# Mutational analysis of a minibinder directed at a DUF1059 domain-containing protein

The target was a DUF1059 domain-containing protein, of which the sequence used may represent a single domain.

Target sequence: MKTMTCKQLGGTCDTEFHATSIEEMAELSKKHAMEMIKNGDEPHTKAMREMQELMHFPEGMNAWYENKRKTFDRLPHAEFK

The site was largely helical. It combined nonpolar residues (Met34, Ile37, Met48, Met51, Met55 and Met61) with charged and polar ones, including Lys30, Lys38, Arg49 and Gln52. A 68-residue minibinder faced it with its first and third helices and one loop residue.

Starting binder sequence: SMENVTRALEGIWFMITHPGEITEPAEAQQIIDDIRAAEGEEGITDELRLLLRESRERAQAMLRRLLQ

Predicted structure:
Amino acid sequence: MKTMTCKQLGGTCDTEFHATSIEEMAELSKKHAMEMIKNGDEPHTKAMREMQELMHFPEGMNAWYENKRKTFDRLPHAEFK
Amino acid sequence: SMENVTRALEGIWFMITHPGEITEPAEAQQIIDDIRAAEGEEGITDELRLLLRESRERAQAMLRRLLQ
Repeated sequence: MKTMTCKQLGGTCDTEFHATSIEEMAELSKKHAMEMIKNGDEPHTKAMREMQELMHFPEGMNAWYENKRKTFDRLPHAEFK
Repeated sequence: SMENVTRALEGIWFMITHPGEITEPAEAQQIIDDIRAAEGEEGITDELRLLLRESRERAQAMLRRLLQ
């Protein structure tokens, strides 16, 4: 299990996520961002608008995701038991 | 209730990250409908209104392409 922050996943804060795959990290980060947006957090709302603009091109999405995968892959494993 | 906003944000996220998996006009229309419901909520911020409007316009463009 590895740890990444909201900022490392394209967000705006230091909230930590614990997951065993980059796919799970992205899902946790998505859920966090959506909760923040629902509560009126302007920085997370702006971040989602920026993500939408970046994803205008399919190559932009792939490059962004692969960058986050490389970050995830180099992280040390942690034990949480 | 912010349930309408939650549903809209889920649809927006899916559209942004998996656009090639939306292949039926009804799917794009559902995203549009969910966004319109969220736009009707009181108390949402101006920034969220901008996100919703921009996302609805993207979904409407997608719907148009699917109907060609």

All structures and binding outcomes described here were computed, and none was measured. Every mutation was made in the binder, and each mutant was compared with the best design up to that point, termed the parent.

## 1. p.Trp13Asp/p.Glu47Phe

Trp13, in helix 1, lay against target Lys30, Met34, Met48 and Met51. Glu47, in helix 3, formed a salt bridge with target Arg49 and touched Glu42, Thr45 and Lys46. The mutant came out far behind in the prediction, with no reliable binding arrangement. Placing a carboxylate among methionines and removing a salt bridge were both plausible causes.

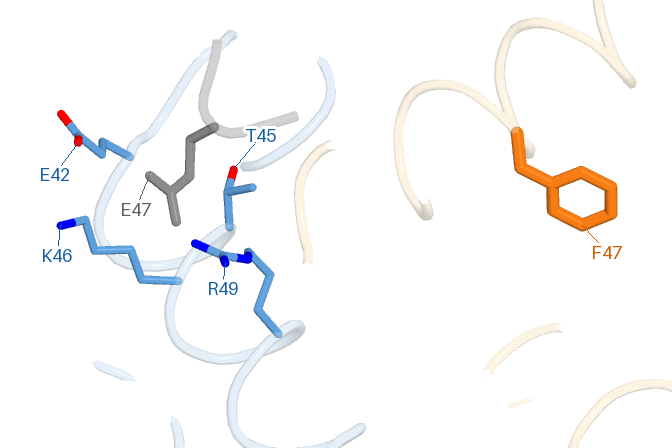
The p.Glu47Phe mutation overlaid on the parent's pose near target Glu42, Thr45, Lys46 and Arg49, with the old side chain gray, the new one orange and target residues blue. These views use one predicted model apiece and draw its polar contacts as dashes; the text goes by what most predictions agree on, which may be fewer bonds.

## 2. p.Met2Ser/p.Glu10Asp

In helix 1, Met2 rested on target Lys38, while Glu10 paired with target Lys30 and touched Met34. The prediction placed this mutant level with the parent, which was retained. Ser2 only grazed Lys38, and the shorter Asp10 kept the Met34 contact but lost the salt bridge. Neither weakened interaction appeared essential.

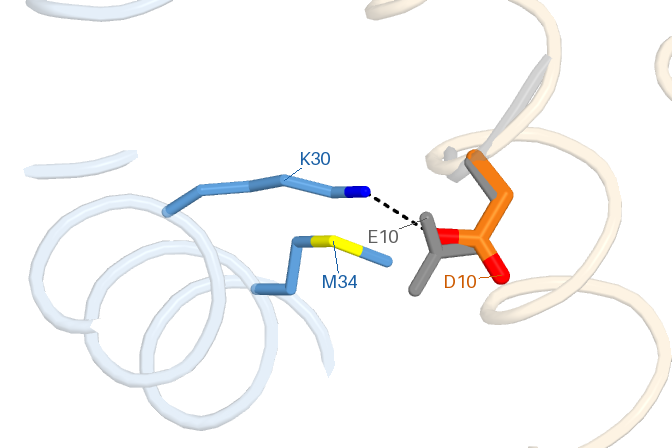
The p.Glu10Asp mutation beside target Lys30 and Met34.

## 3. p.Met2Val/p.Glu54Asn

This mutant altered Met2, the neighbour of target Lys38, together with Glu54 of helix 3, which formed a second salt bridge to target Arg49 and sat near the like-charged Glu53. It fell far behind in the prediction, and no dependable complex emerged. Since position 2 had tolerated serine, the loss of charge at position 54 was the likelier cause, although it was not tested alone.

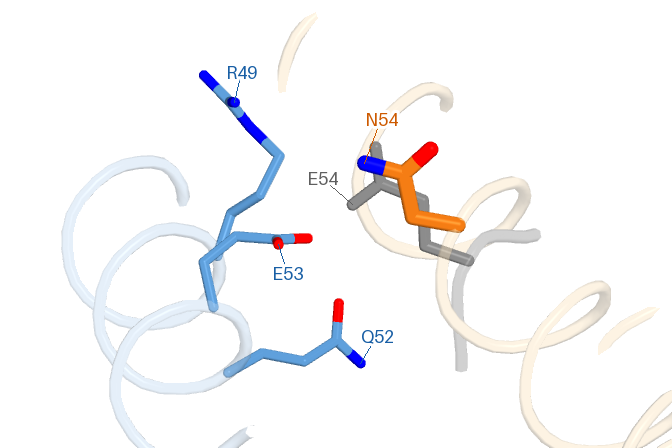
The p.Glu54Asn mutation with target Arg49, Gln52 and Glu53.

## 4. p.Val5Trp/p.Thr45Arg

Val5 of helix 1 scarcely reached target Lys38, and the binder's loop residue Thr45 lay against target Gly40. Here the prediction put the mutant far behind and could not place it with confidence. Both replacements were much bulkier and may have crowded this edge of the site, but the parent's sparse contacts offered no firm explanation.

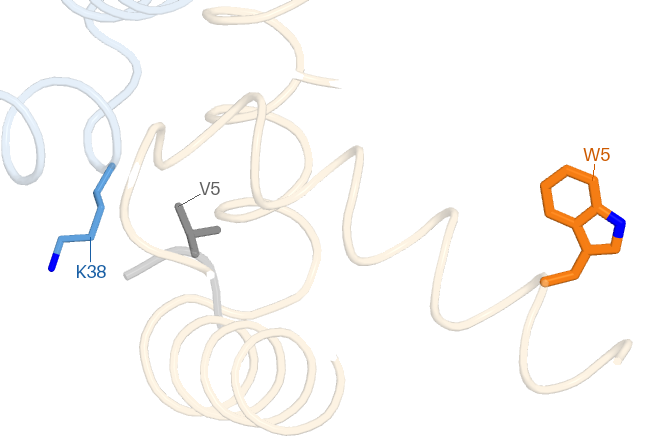
The p.Val5Trp mutation superimposed on the parent's pose next to target Lys38.

## 5. p.Trp13Glu/p.Glu54Tyr

These mutations replaced the ring lying on target Lys30, Met34, Met48 and Met51, and one of the carboxylates paired with target Arg49. The mutant came out behind in the prediction. Glu13 retained only Met34, and Tyr54 lay against target Gln52 and Glu53 without a salt bridge. Binder Thr17 also shifted from target Met61 to Lys30. Reduced nonpolar burial and the lost ion pair could each have contributed.

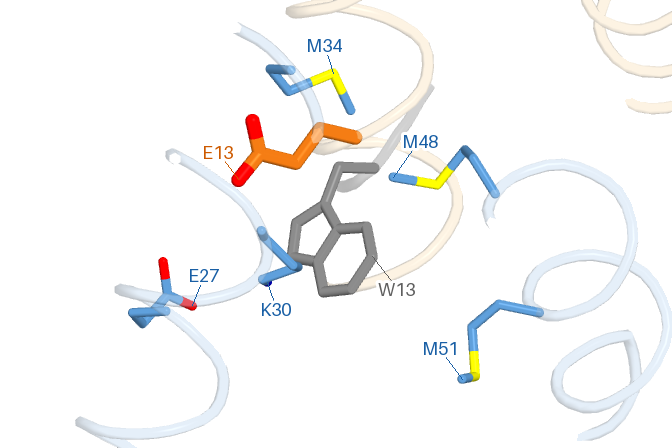
The p.Trp13Glu mutation among target Glu27, Lys30, Met34, Met48 and Met51.

## 6. p.Trp13Phe/p.Arg58Phe

Trp13, with its contacts to target Lys30 and the methionines, was changed alongside Arg58 of helix 3, which touched target Gln52 and hydrogen-bonded to its backbone. The mutant came out ahead in the prediction and became the parent.

Phe13 kept Lys30, Met34 and Met48 but not Met51, while Phe58 settled against target Met55 and His56. Binder Ile12 gained a contact with target Met48, Ile16 took over Met61 from Thr17, and Ser55 lost its hydrogen bond to Gln52. Aromatic rings pack well against flexible methionine side chains, so broader nonpolar contact may have outweighed the lost hydrogen bonds. The share of each mutation was unresolved.

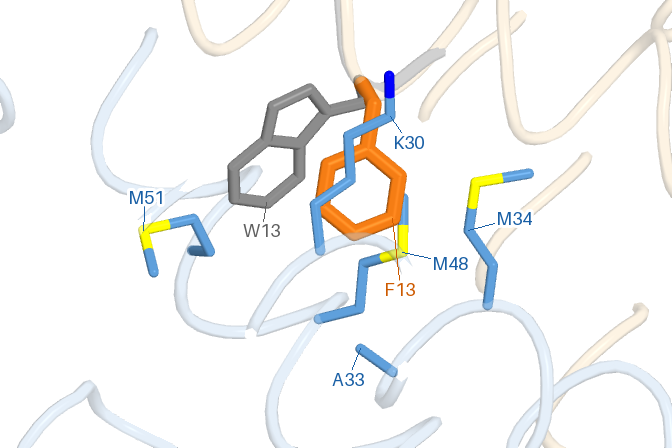
The p.Trp13Phe mutation with target Lys30, Ala33, Met34, Met48 and Met51.

## 7. p.Ile12Met/p.Glu47Arg

Ile12 of helix 1 now touched target Met48, and Glu47 still paired with target Arg49 while contacting Thr45 and Lys46. In the prediction the mutant trailed far behind, lacking a credible bound position. Charge reversal beside Lys46 and Arg49 would be expected to turn attraction into repulsion, though an effect of Met12 could not be excluded.

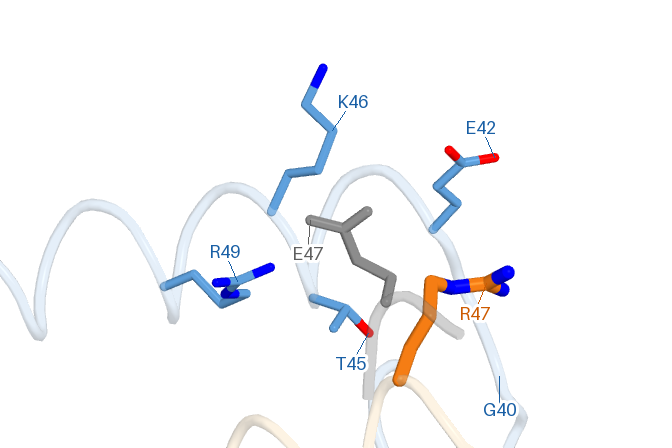
The p.Glu47Arg mutation near target Gly40, Glu42, Thr45, Lys46 and Arg49.

## 8. p.Phe13Gln/p.Leu48Ser

Phe13 covered target Lys30, Met34 and Met48, whereas Leu48 of helix 3 only brushed target Ile37 and Thr45. This pair left the design far behind in the prediction, without a trustworthy pose. Glutamine probably covered the methionines poorly, and serine, a weaker helix former than leucine, may also have loosened helix 3.

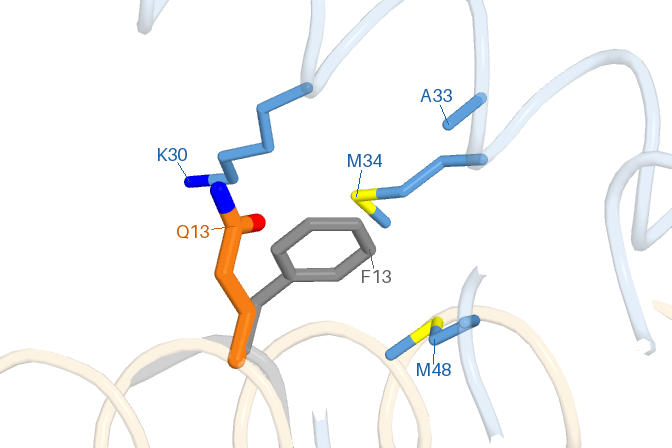
The p.Phe13Gln mutation laid onto the parent's pose with target Lys30, Ala33, Met34 and Met48.

## 9. p.Glu10Asp/p.Leu50Lys

In this parent Glu10 contacted only target Met34, and Leu50 of helix 3 leaned on target Arg49. The mutant came out neither ahead nor behind in the prediction and was not carried forward. Asp10 made marginal contact with target Lys30 and Met34. Lys50 still lay against Arg49 despite their like charges, perhaps because its methylene groups could substitute for leucine while its charged tip stayed solvated.

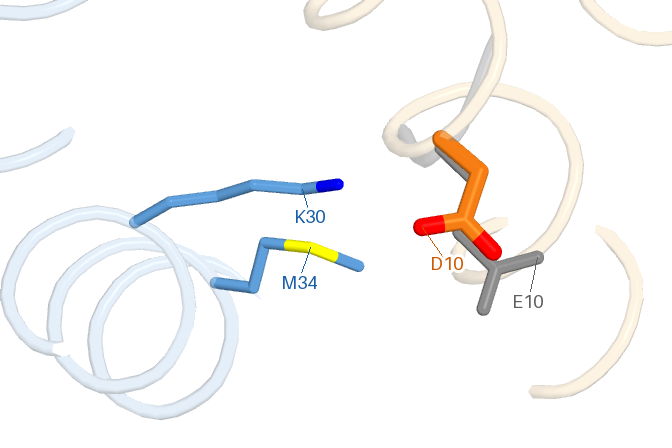
The p.Glu10Asp mutation shown with target Lys30 and Met34.

## 10. p.Thr6Ala/p.Leu51Val

Thr6 of helix 1 hydrogen-bonded to target Lys38, and Leu51 of helix 3 sat among target Thr45, Met48 and Arg49. The prediction put the mutant behind its parent. Ala6 could not form the side-chain hydrogen bond, and Val51 lost Thr45 while gaining target Gln52, including a backbone hydrogen bond. Binder Leu48 and Ser55 also gained contacts, but Phe58 left target His56. The gains apparently did not offset the missing hydroxyl, the shorter reach of valine, or both.

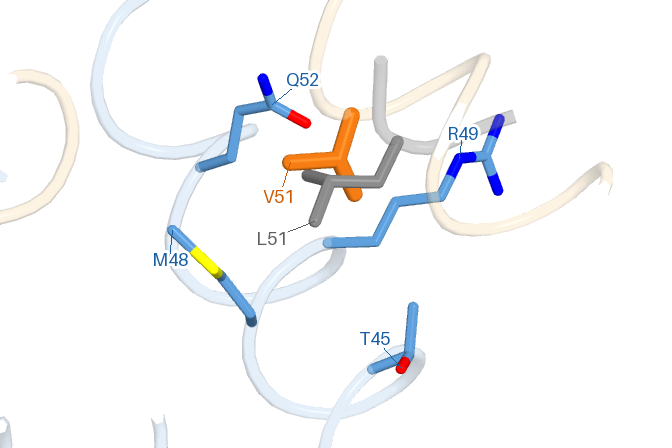
The p.Leu51Val mutation amid target Thr45, Met48, Arg49 and Gln52.

## 11. p.Leu9Phe/p.Phe13Lys

Leu9 lay on target Met34 and Ile37, one helical turn from Phe13 and its contacts with target Lys30, Met34 and Met48. The mutant finished far behind in the prediction, and its placement was uncertain. Lys13 would have brought positive charge onto a nonpolar patch beside Lys30, while Phe9 may have been too large for its space.

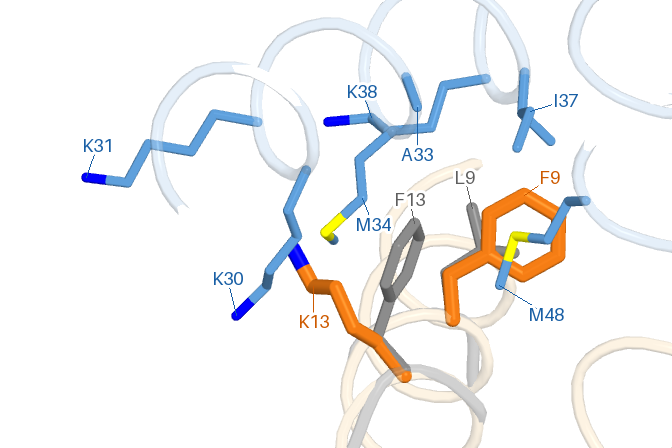
The p.Leu9Phe/p.Phe13Lys mutations overlaid on the parent's pose with target Lys30, Lys31, Ala33, Met34, Ile37, Lys38 and Met48.

## 12. p.Met2Asn/p.Ile16Met

Met2 touched target Lys38, and Ile16 of helix 1 reached target Met48, Met51, Gln52, Met55 and Met61. This mutant moved ahead in the prediction and was adopted as the parent.

Asn2 barely met Lys38, Met16 kept all of isoleucine's partners except Met61, and binder Ser55 regained its hydrogen bond to Gln52. These contacts did not clearly explain the gain. Unbranched methionine may have fitted the cluster more easily, or asparagine may have suited the start of the helix.

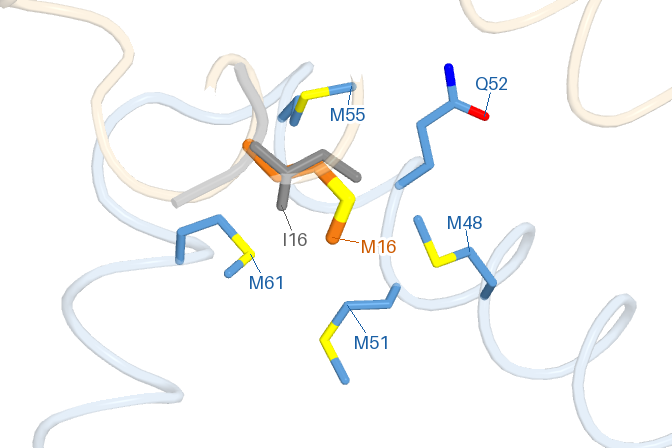
The p.Ile16Met mutation among target Met48, Met51, Gln52, Met55 and Met61.

## 13. p.Phe13Met

Phe13, lying on target Lys30, Met34 and Met48, was changed alone. The result was roughly a tie in the prediction, so phenylalanine was kept. Met13 retained Lys30 and Met48 but lost Met34; binder Met16 gained target Met61, and Ile12 lost Met48. Position 13 thus seemed to need a sizeable nonpolar side chain, though not necessarily a ring.

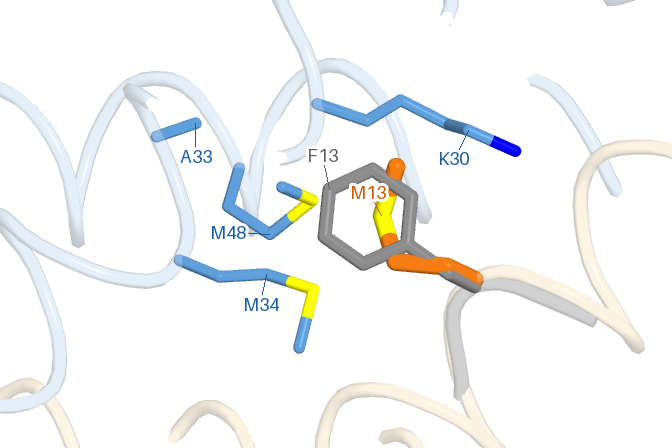
The p.Phe13Met mutation with target Lys30, Ala33, Met34 and Met48.

## 14. p.Glu47Leu/p.Leu50Met

Both binder residues contacted target Arg49, Glu47 through its salt bridge and Leu50 through nonpolar contact. The mutant came out far behind in the prediction, with no well-defined complex. Methionine was a conservative change at a position that had accepted lysine, which pointed to the missing Glu47 carboxylate as the more probable cause.

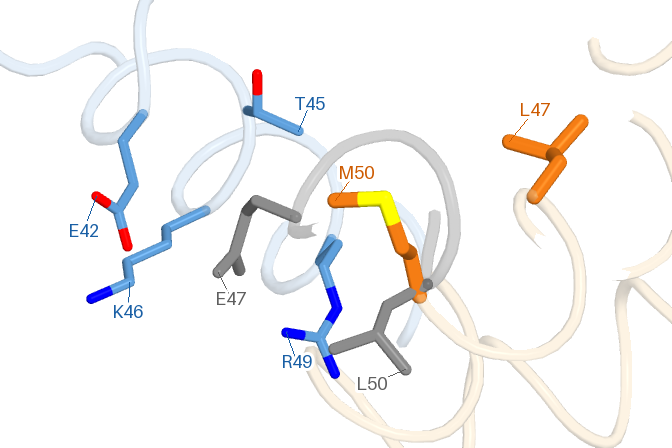
The p.Glu47Leu/p.Leu50Met mutations superimposed on the parent's pose beside target Glu42, Thr45, Lys46 and Arg49.

## 15. p.Ser55Ala

Ser55 of helix 3 hydrogen-bonded to target Gln52. Its replacement came out ahead in the prediction, and the mutant became the parent.

Ala55 hardly touched Gln52, but binder Leu51 now lay against that residue and formed a backbone hydrogen bond with it. Binder Leu48 also engaged target Ile37, although Ile12 lost target Met48. The gain belonged to this single mutation, possibly because alanine stabilised helix 3 and let it sit more closely on the target.

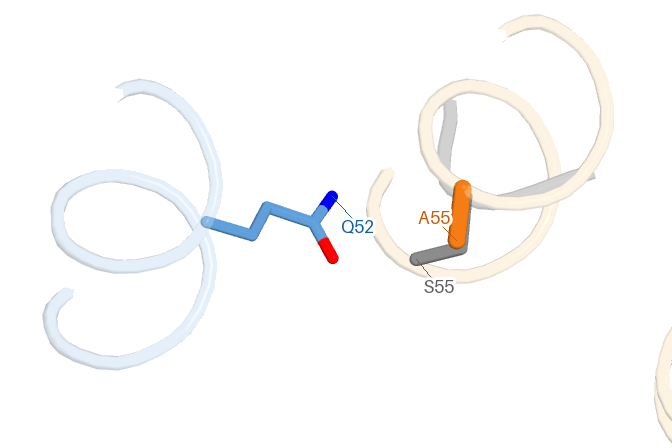
The p.Ser55Ala mutation next to target Gln52.

## 16. p.Asn2His

Asn2, near the start of helix 1, made only a glancing contact with target Lys38. The prediction did not separate this mutant from the parent, which was retained. His2 did rest against Lys38, suggesting that added contact at this edge was worth little.

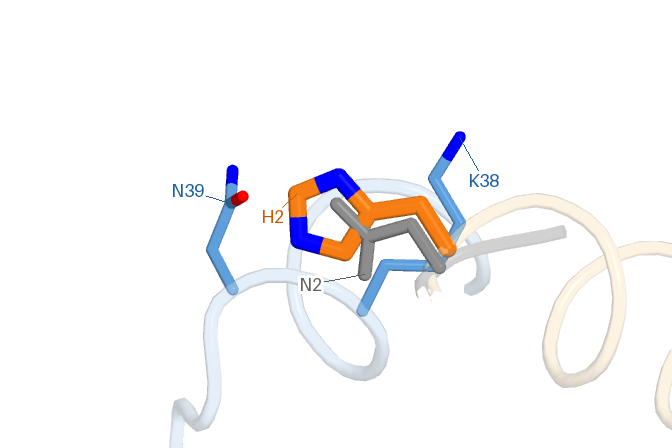
The p.Asn2His mutation near target Lys38 and Asn39.

## 17. p.Met16Trp/p.Glu47Asn

In the current parent, Met16 contacted target Met48, Met51, Gln52, Met55 and Met61, and Glu47 held its salt bridge to target Arg49. The mutant dropped far behind in the prediction. Trp16 lost Met51, and Asn47 offered Arg49 only a neutral hydrogen bond while losing target Lys46. Binder Met15, Thr45 and Phe58 lost contact with target Met55, Gly40 and His56, respectively. The bulky indole may have displaced the binder, the lost charge may have weakened its anchoring, or both.

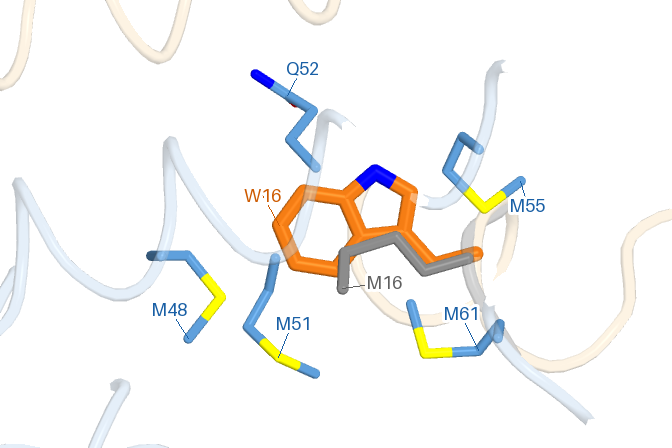
The p.Met16Trp mutation among target Met48, Met51, Gln52, Met55 and Met61.

## The resulting design and the preferences of the site

The best design was mutant 15, carrying p.Met2Asn/p.Trp13Phe/p.Ile16Met/p.Ser55Ala/p.Arg58Phe. It came out far ahead of the starting binder in the prediction, with a confidently modelled interface.

Final binder sequence: SNENVTRALEGIFFMMTHPGEITEPAEAQQIIDDIRAAEGEEGITDELRLLLREAREFAQAMLRRLLQ

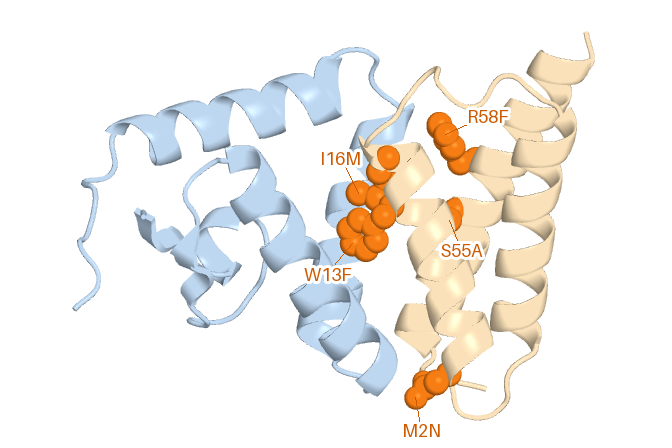
The whole final complex, with the target pale blue, the binder pale orange and side chains that differ from the start shown as orange spheres.

The predictions favored nonpolar coverage of the target's methionine-rich surface. In helix 1, this came from leucine at binder position 9, phenylalanine or methionine at 13, and methionine at 16. Helix 3 added Leu51 against target Met48 and Phe58 against target Met55 and His56, with alanine preferred to serine at 55. Among polar contacts, the predictions favored keeping binder Glu47 and Glu54 on target Arg49, and Thr6 on target Lys38. Binder positions 2, 10 and 50 were more permissive.

The changes to avoid, on the same predicted evidence, were polar or charged residues at position 13, loss of either carboxylate at Arg49, and possibly added bulk at positions 5, 9, 16 and 45. Each was tested only alongside a second mutation, so these cautions remained inferences, best supported at positions 13 and 47, where the pattern recurred most often.